# Mutating a helical minibinder against ribosomal protein uL23

The binder covers a mixed surface of loops, strand and helix on uL23, a protein of the bacterial large ribosomal subunit. Aliphatic and aromatic side chains lie there among charged ones, facing the two helices of a 64-residue minibinder.

Target sequence: MRDPHDIIIRPLLTEKTYGMMQDKRYTFKVAVDANKYQIKDAVEKIFDVKVKQVNTMNMRGKVKRMGANVGRRPNWKKAIVTLTSDSKAIQFFEGM

Starting binder sequence: DLFEIIEFLMYISFRLRYRMEELEKKGLLEDKKGRKIYKKLKKILKIVYKMLRKLFKKIKKANQ

Computed backbone of the complex, before any changes:
């Protein structure tokens, strides 16, 4: 079984996604090849929460300039995870 | 940008927790070297969590 930390790479935090946390909606960068069920299972295992829904989006990598050369960052997958109403909130830094 | 700093620290915390769980799963905590590494990672993680709590308080104030 794939390690949950190989599925959930990092949280994504902007002013918008920070505000969504009030509605128990959390945004993550996830493995490109992960499906919704793998993401749900990984989040539940890492954070000990109950997931209602996972929405995924394939994101195009940004163009970057390195002097005369132009490259593109790899494509990546974003997931918005919605918790059930009876779940506790995700606690990103409470575990120690 | 404050959100960028928080996001980076959250990423660091995820990597530290992953390494600590890896040591636990592979039974490396039965070895003195593994226990020393684990304690060091735990100490660093506590520092990162303290920084995260402080930064989240700043965001709450800014939104008042």
């Amino acid at each position: 079984m794939r390690d949950p930390h190989d599925i959930i790479i990092r949280p994504l935090l902007t002013e918008k996604t920070y505000g969504m946390m009030q509605d128990k909606r959390y945004t993550f960068k996830v493995a490109v090849d992960a499906n919704k069920y793998q993401i749900k299972d990984a989040v539940e295992k890492i954070f000990d929460v109950k997931v209602k829904q996972v929405n995924t989006m394939n994101m195009r990598g940004k163009v970057k300039r390195m002097g005369a050369n132009v490259g593109r960052r790899p494509n990546w997958k974003k997931a918005i995870v919605t918790l059930t109403s009876d779940s506790k909130a995700i606690q990103f830094f409470e575990g120690m | 940008d404050l959100f960028e700093i928080i996001e980076f620290l959250m990423y660091i915390s995820f990597r530290l927790r992953y390494r600590m769980e890896e040591l636990e799963k592979k039974g490396l905590l039965e070895d003195k070297k593994g226990r020393k590494i684990y304690k060091k990672l735990k100490k660093i993680l506590k520092i990162v969590y303290k920084m995260l709590r402080k930064l989240f308080k700043k965001i709450k104030k800014a939104n008042q």

All structures and binding outcomes here are computed predictions, and none comes from an experiment. Each mutant is built from and compared with the template, meaning the best design so far.

## E7R

E7R on the binder sends predicted binding sharply down. In the template, Glu7 on the first helix rests against target Leu12 and Leu13 and hydrogen bonds to the Leu13 backbone. With arginine, the binder cannot be placed reliably. A carboxylate can accept a hydrogen bond from a backbone amide and an arginine side chain cannot, which may explain the loss.

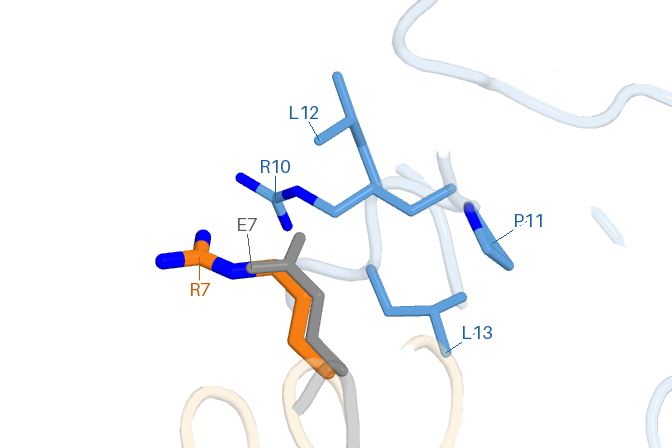
E7R beside target Arg10, Leu12 and Leu13, with the old side chain gray, the new one orange and target residues blue. Throughout, dashed lines are the polar contacts of just the one model drawn; some don't hold up in repeat predictions, and the text doesn't count them.

## Y11S

The binder bearing Y11S is predicted to perform much like the template, which is retained. Tyrosine and serine at this first-helix position both touch target Arg10, so the large ring appears dispensable.

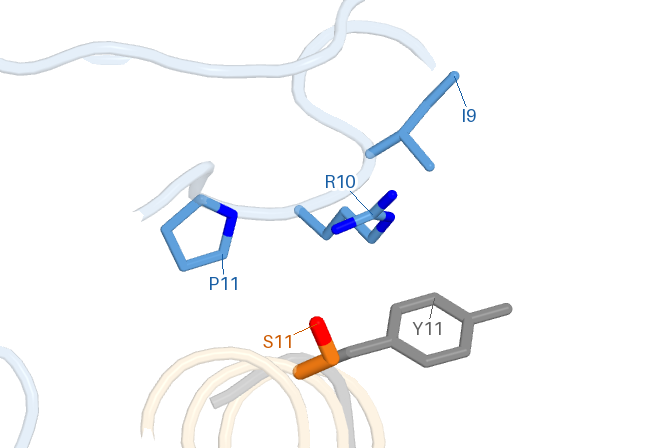
Y11S with target Ile9, Arg10 and Pro11.

## Y49Q

With the template as the baseline, Y49Q raises predicted affinity and is carried forward. On the second helix, glutamine lies against target Phe93, as tyrosine did. Elsewhere, binder Met10 reaches target Leu13, and binder Ser13 and Arg53 hydrogen bond to the backbone of target Phe92 and Phe93, respectively, although binder Tyr18 leaves target Asp3. A slimmer, flexible side chain may let the helices settle better against the target's terminal loop.

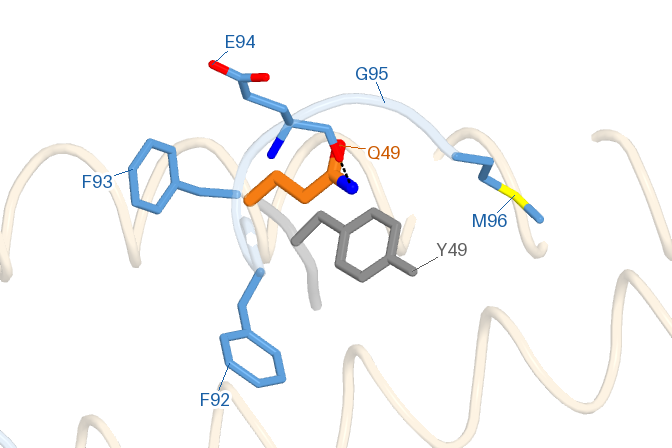
Y49Q with the target loop from Phe92 to Met96.

## L45F

The computed affinity conferred by L45F exceeds that of the template, and the mutation is kept. Neither leucine nor phenylalanine at this second-helix position makes lasting contact with the target. Binder Tyr18 regains target Asp3, now with a hydrogen bond, while the backbone bonds just gained by binder Ser13 and Arg53 disappear. The effect may be indirect, and the contacts do not clearly explain it.

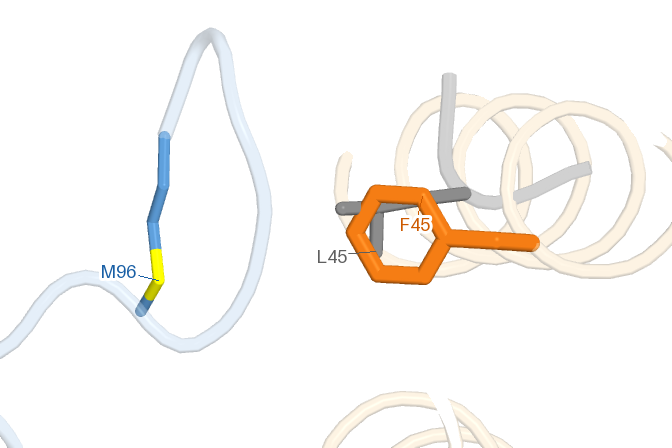
L45F with target Met96.

## Y11M

Y11M greatly weakens modelled binding. Methionine still touches target Arg10, and a few contacts appear elsewhere, but binder Phe3 loses target Tyr18 and binder Phe14 loses target Ile8 and Ile9. Since serine is tolerated here on the starting design, the missing ring is an unlikely cause. Methionine may instead shift how the first helix sits.

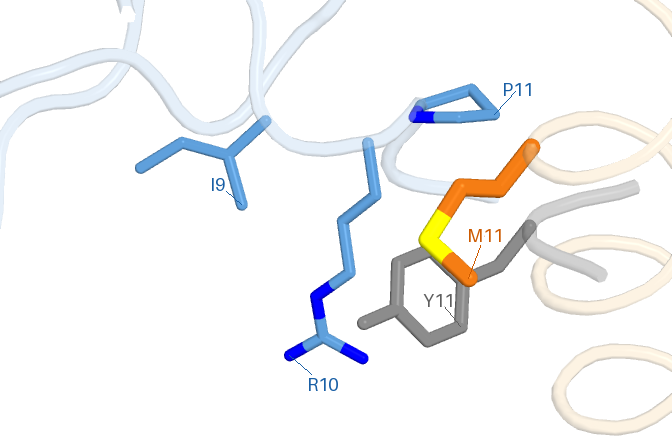
Y11M with target Ile9, Arg10 and Pro11.

## E7W

With E7W, the binder is expected to bind far less tightly. In the current template, Glu7 forms a salt bridge with target Arg10 as well as its bond to the target Leu13 backbone. Bulky, uncharged tryptophan can reproduce neither, which may be why no dependable complex emerges.

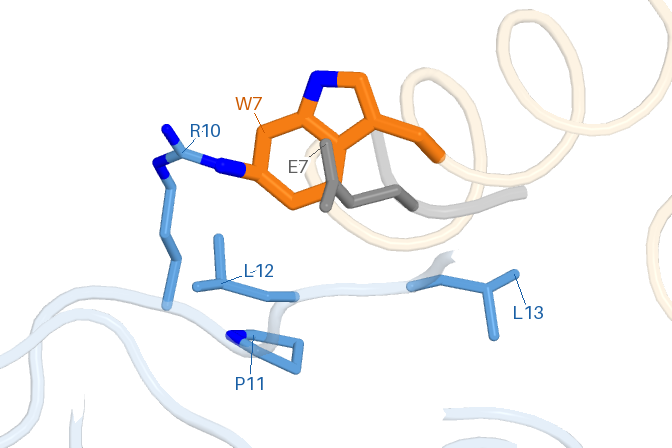
E7W with target Arg10 through Leu13.

## E7F

E7F also brings predicted binding far down, leaving the binder's position uncertain. Phenylalanine might seem a natural partner for target Leu12 and Leu13, but hydrophobic surface apparently cannot make up for glutamate's charge and hydrogen bond.

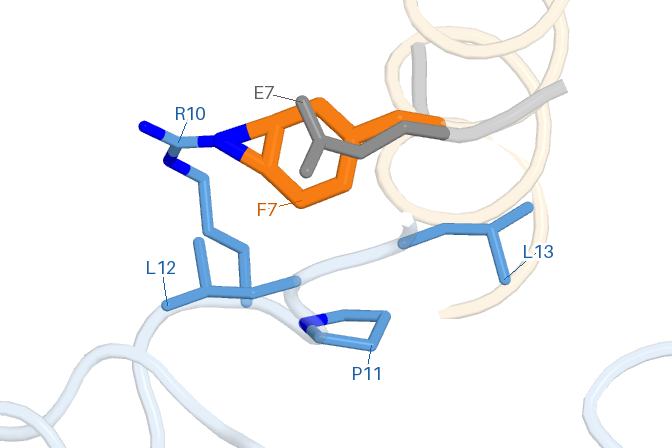
E7F with target Arg10 through Leu13.

## Y18F, L52W and R53Y

The binder bearing Y18F, L52W and R53Y is predicted to underperform the template by a wide margin. Without its hydroxyl, binder residue 18 keeps target His5 but loses target Asp3. Binder Trp52 still meets target Phe93, whereas binder Tyr53 gives up arginine's contact with that ring and its bond to the target Glu94 backbone.

Binder Gln49 also loses its bond to target Glu94, and binder Phe56 parts from target Phe93 and Met96, which pick up first-helix contacts. The added rings may crowd this loop, but no single mutation can be blamed.

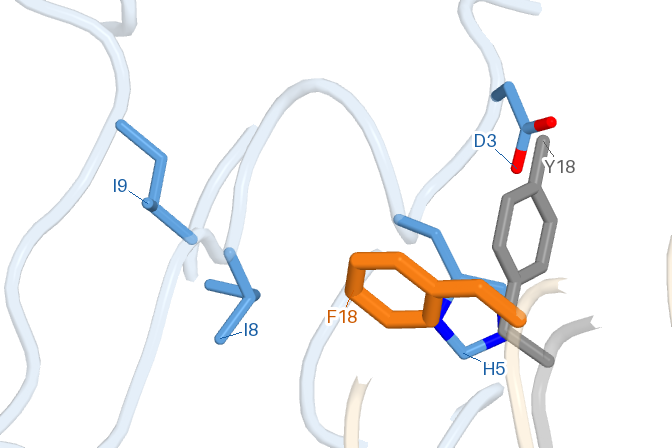
Y18F with target Asp3, His5, Ile8 and Ile9.

## F3I

Relative to the template, F3I lowers predicted affinity steeply. Binder Phe3, near the start of the first helix, spreads across target Leu13, Thr14, Glu15 and Tyr18, while the isoleucine mutant has no trustworthy placement. Both side chains are hydrophobic, so this patch probably needs the reach and flat face of a ring.

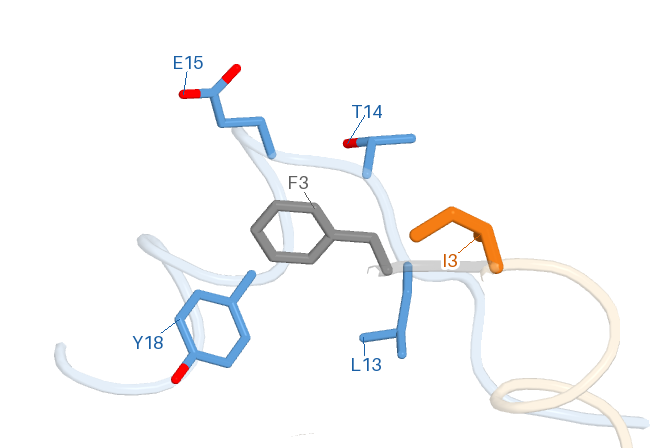
F3I with target Leu13, Thr14, Glu15 and Tyr18.

## F3I, E7H and N63V

The computed affinity conferred by F3I, E7H and N63V trails the template's by a long way. The mutant lacks the Phe3 ring, the Glu7 carboxylate and Asn63, which touches target Tyr18 from the end of the second helix. Its arrangement on the target is unresolved. F3I is very damaging alone, so the effects of the other two cannot be read from this result.

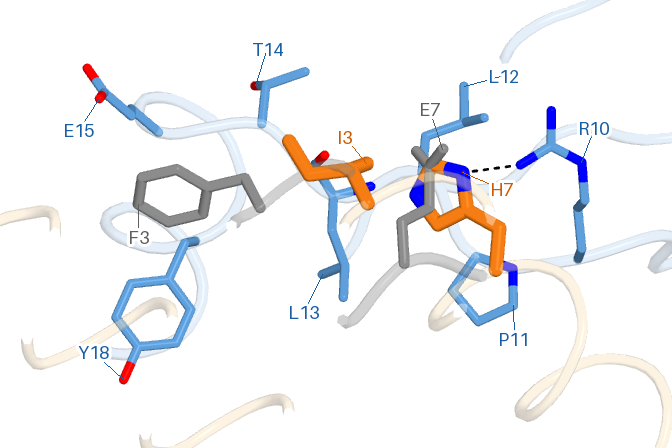
E7H and F3I with target Arg10 through Glu15 and Tyr18.

## F14Y

F14Y strengthens modelled binding and joins the template. Binder Phe14, midway along the first helix, nestles among target His5, Ile8, Ile9, Pro11, Ile46 and Phe47. Tyrosine keeps these neighbours, also touches target Arg10, and hydrogen bonds to the backbone of target Ile8. The likely benefit is that the hydroxyl finds a polar partner in a largely hydrophobic pocket without sacrificing the ring's fit.

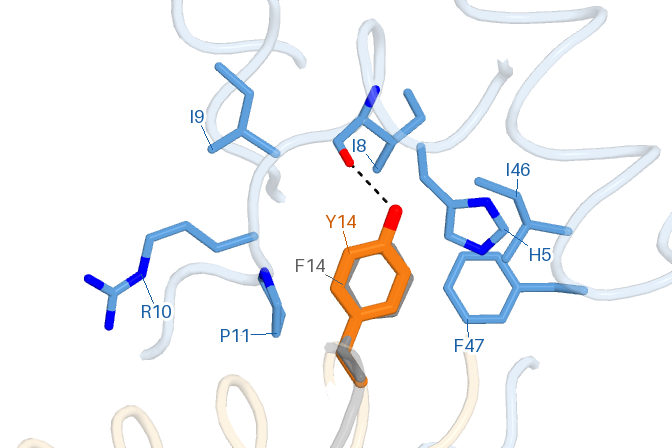
F14Y with target His5, Ile8 through Pro11, Ile46 and Phe47.

## V48A

With V48A, the binder is expected to bind about as tightly, and the template keeps valine. Neither side chain at this second-helix position consistently reaches the target. A new hydrogen bond from binder Arg15 to the target Ile9 backbone brings no evident advantage.

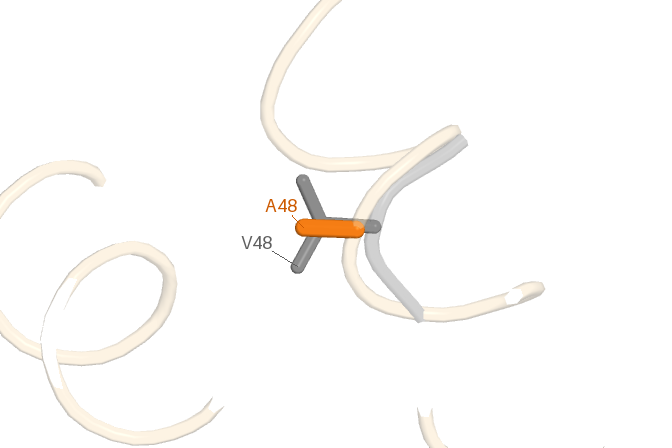
V48A, with no target residue near enough to draw.

## F3Y, R17K and E22R

F3Y, R17K and E22R together move predicted binding up, and all three first-helix mutations are carried forward. Binder Tyr3 covers the same target residues as phenylalanine, and binder position 17 has no stable target contact before or after. Binder Glu22 sits near the like charge of target Asp3, so arginine may relieve a repulsion, although it forms no lasting contact itself.

Meanwhile, binder Gln49 gains a bond to the target Phe92 backbone, and binder Asn63 leaves target Tyr18. The gain cannot be assigned to any one mutation.

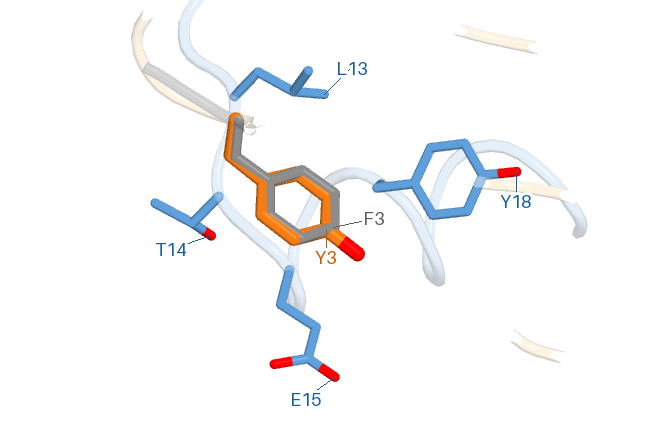
F3Y with target Leu13, Thr14, Glu15 and Tyr18.

## Y18A, L52G and R53K

The binder bearing Y18A, L52G and R53K is predicted to perform about like the template, which stands. Binder Ala18 keeps target His5 but loses target Asp3, and binder Gly52 only grazes target Phe93. Binder Lys53 leans on target Glu94, without arginine's backbone bond or its contact with Phe93. Binder Leu9 and Met10 now reach that ring, and binder Arg15 bonds to the target His5 backbone, perhaps offsetting the losses.

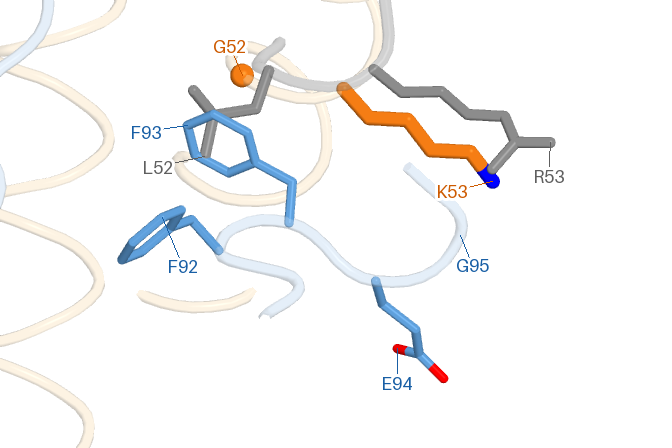
R53K and L52G with target Phe92 through Gly95.

## Y18A, E21Y and L41H

Against the template, Y18A, E21Y and L41H lower predicted affinity. Binder Ala18 again loses target Asp3. Binder Tyr21 lies across target Asp3, Pro4 and His5, where glutamate only brushed His5, and binder position 41 makes no regular target contact in either form.

Binder Arg22 gains salt bridges to target Asp3 and Asp6, but binder Glu7 loses its bridge to target Arg10. That trade may be unfavorable, though the mutation responsible is unclear.

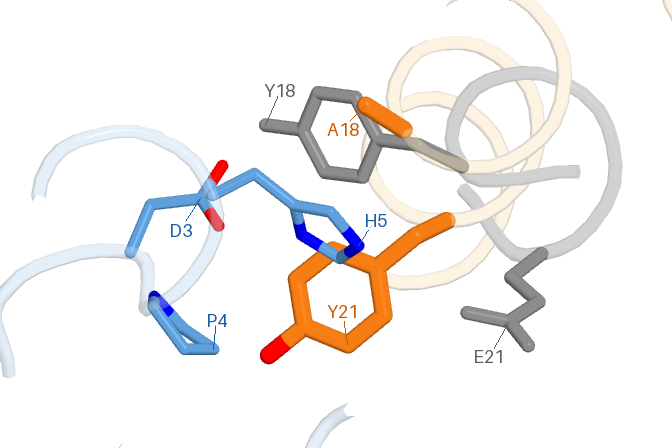
Y18A and E21Y with target Asp3, Pro4 and His5.

## Y3E, E7A and I59M

With Y3E, E7A and I59M, the binder is expected to bind much less tightly. It loses the ring at position 3 and the carboxylate at position 7, and no credible bound structure results. Earlier mutants make both losses plausible causes. Any effect of replacing binder Ile59, which touches target Tyr18, is hidden.

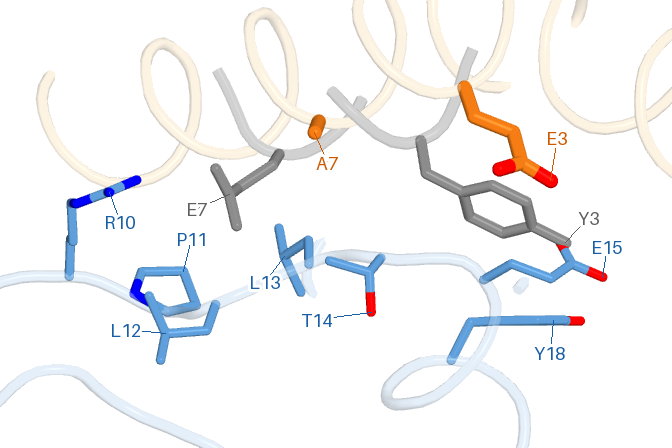
Y3E and E7A with target Arg10 through Glu15 and Tyr18.

## L52G

L52G alone leaves predicted binding roughly flat and is not adopted. Glycine gives up most of leucine's contact with target Phe93, and binder Arg53 loses that ring too. Binder Ile6, Leu9 and Met10 meet it instead, again suggesting that the first helix can compensate.

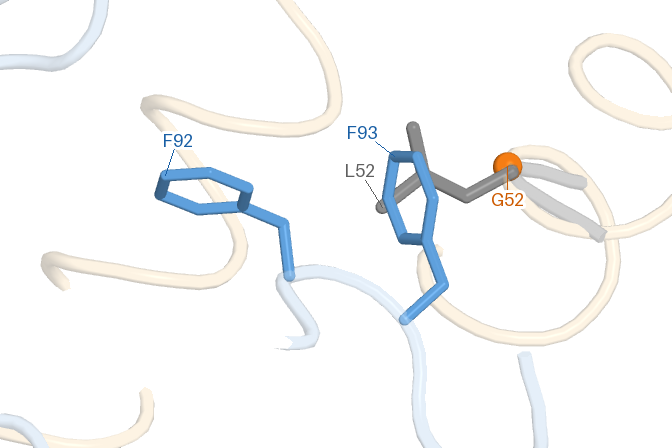
L52G with target Phe92 and Phe93.

## The final design and what uL23 wants

The best design carries F3Y, F14Y, R17K, E22R, L45F and Y49Q. It is predicted to bind far better than the starting binder, and its interface is modelled with confidence.

Final binder sequence: DLYEIIEFLMYISYRLKYRMERLEKKGLLEDKKGRKIYKKLKKIFKIVQKMLRKLFKKIKKANQ

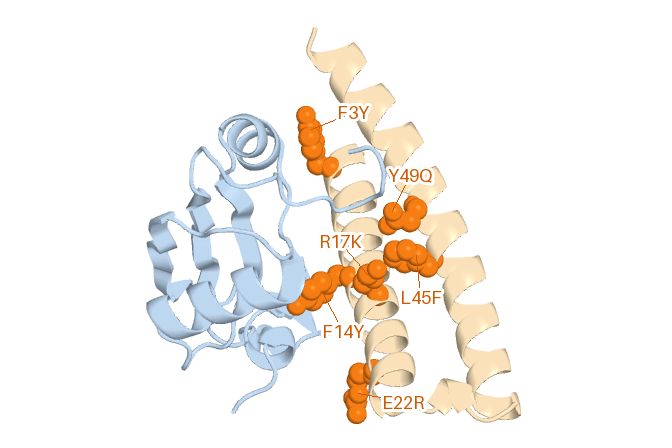
The final complex, with the target pale blue, the binder pale orange and side chains that differ from the start as orange spheres.

The predictions favor an interface carried by the binder's first helix. Position 3 wants an aromatic ring against target Leu13 and Tyr18. Position 7 wants glutamate, which engages both target Arg10 and the target Leu13 backbone. Position 14 prefers tyrosine to phenylalanine, probably for its bond to the target Ile8 backbone.

On the second helix, the predictions favor glutamine at 49, beside the backbone of target Phe92 and Glu94, and phenylalanine at 45, for less clear reasons. Binder Phe56 spans target Tyr18, Met21, Phe93 and Met96, though it is never varied. Avoiding negative charge at binder position 22 may also help.

The changes to avoid are removing the binder's ring at 3, replacing its Glu7 and putting methionine at 11. Position 52 tolerates glycine, but large rings at 52 and 53 together are suspect, though they appear only alongside Y18F.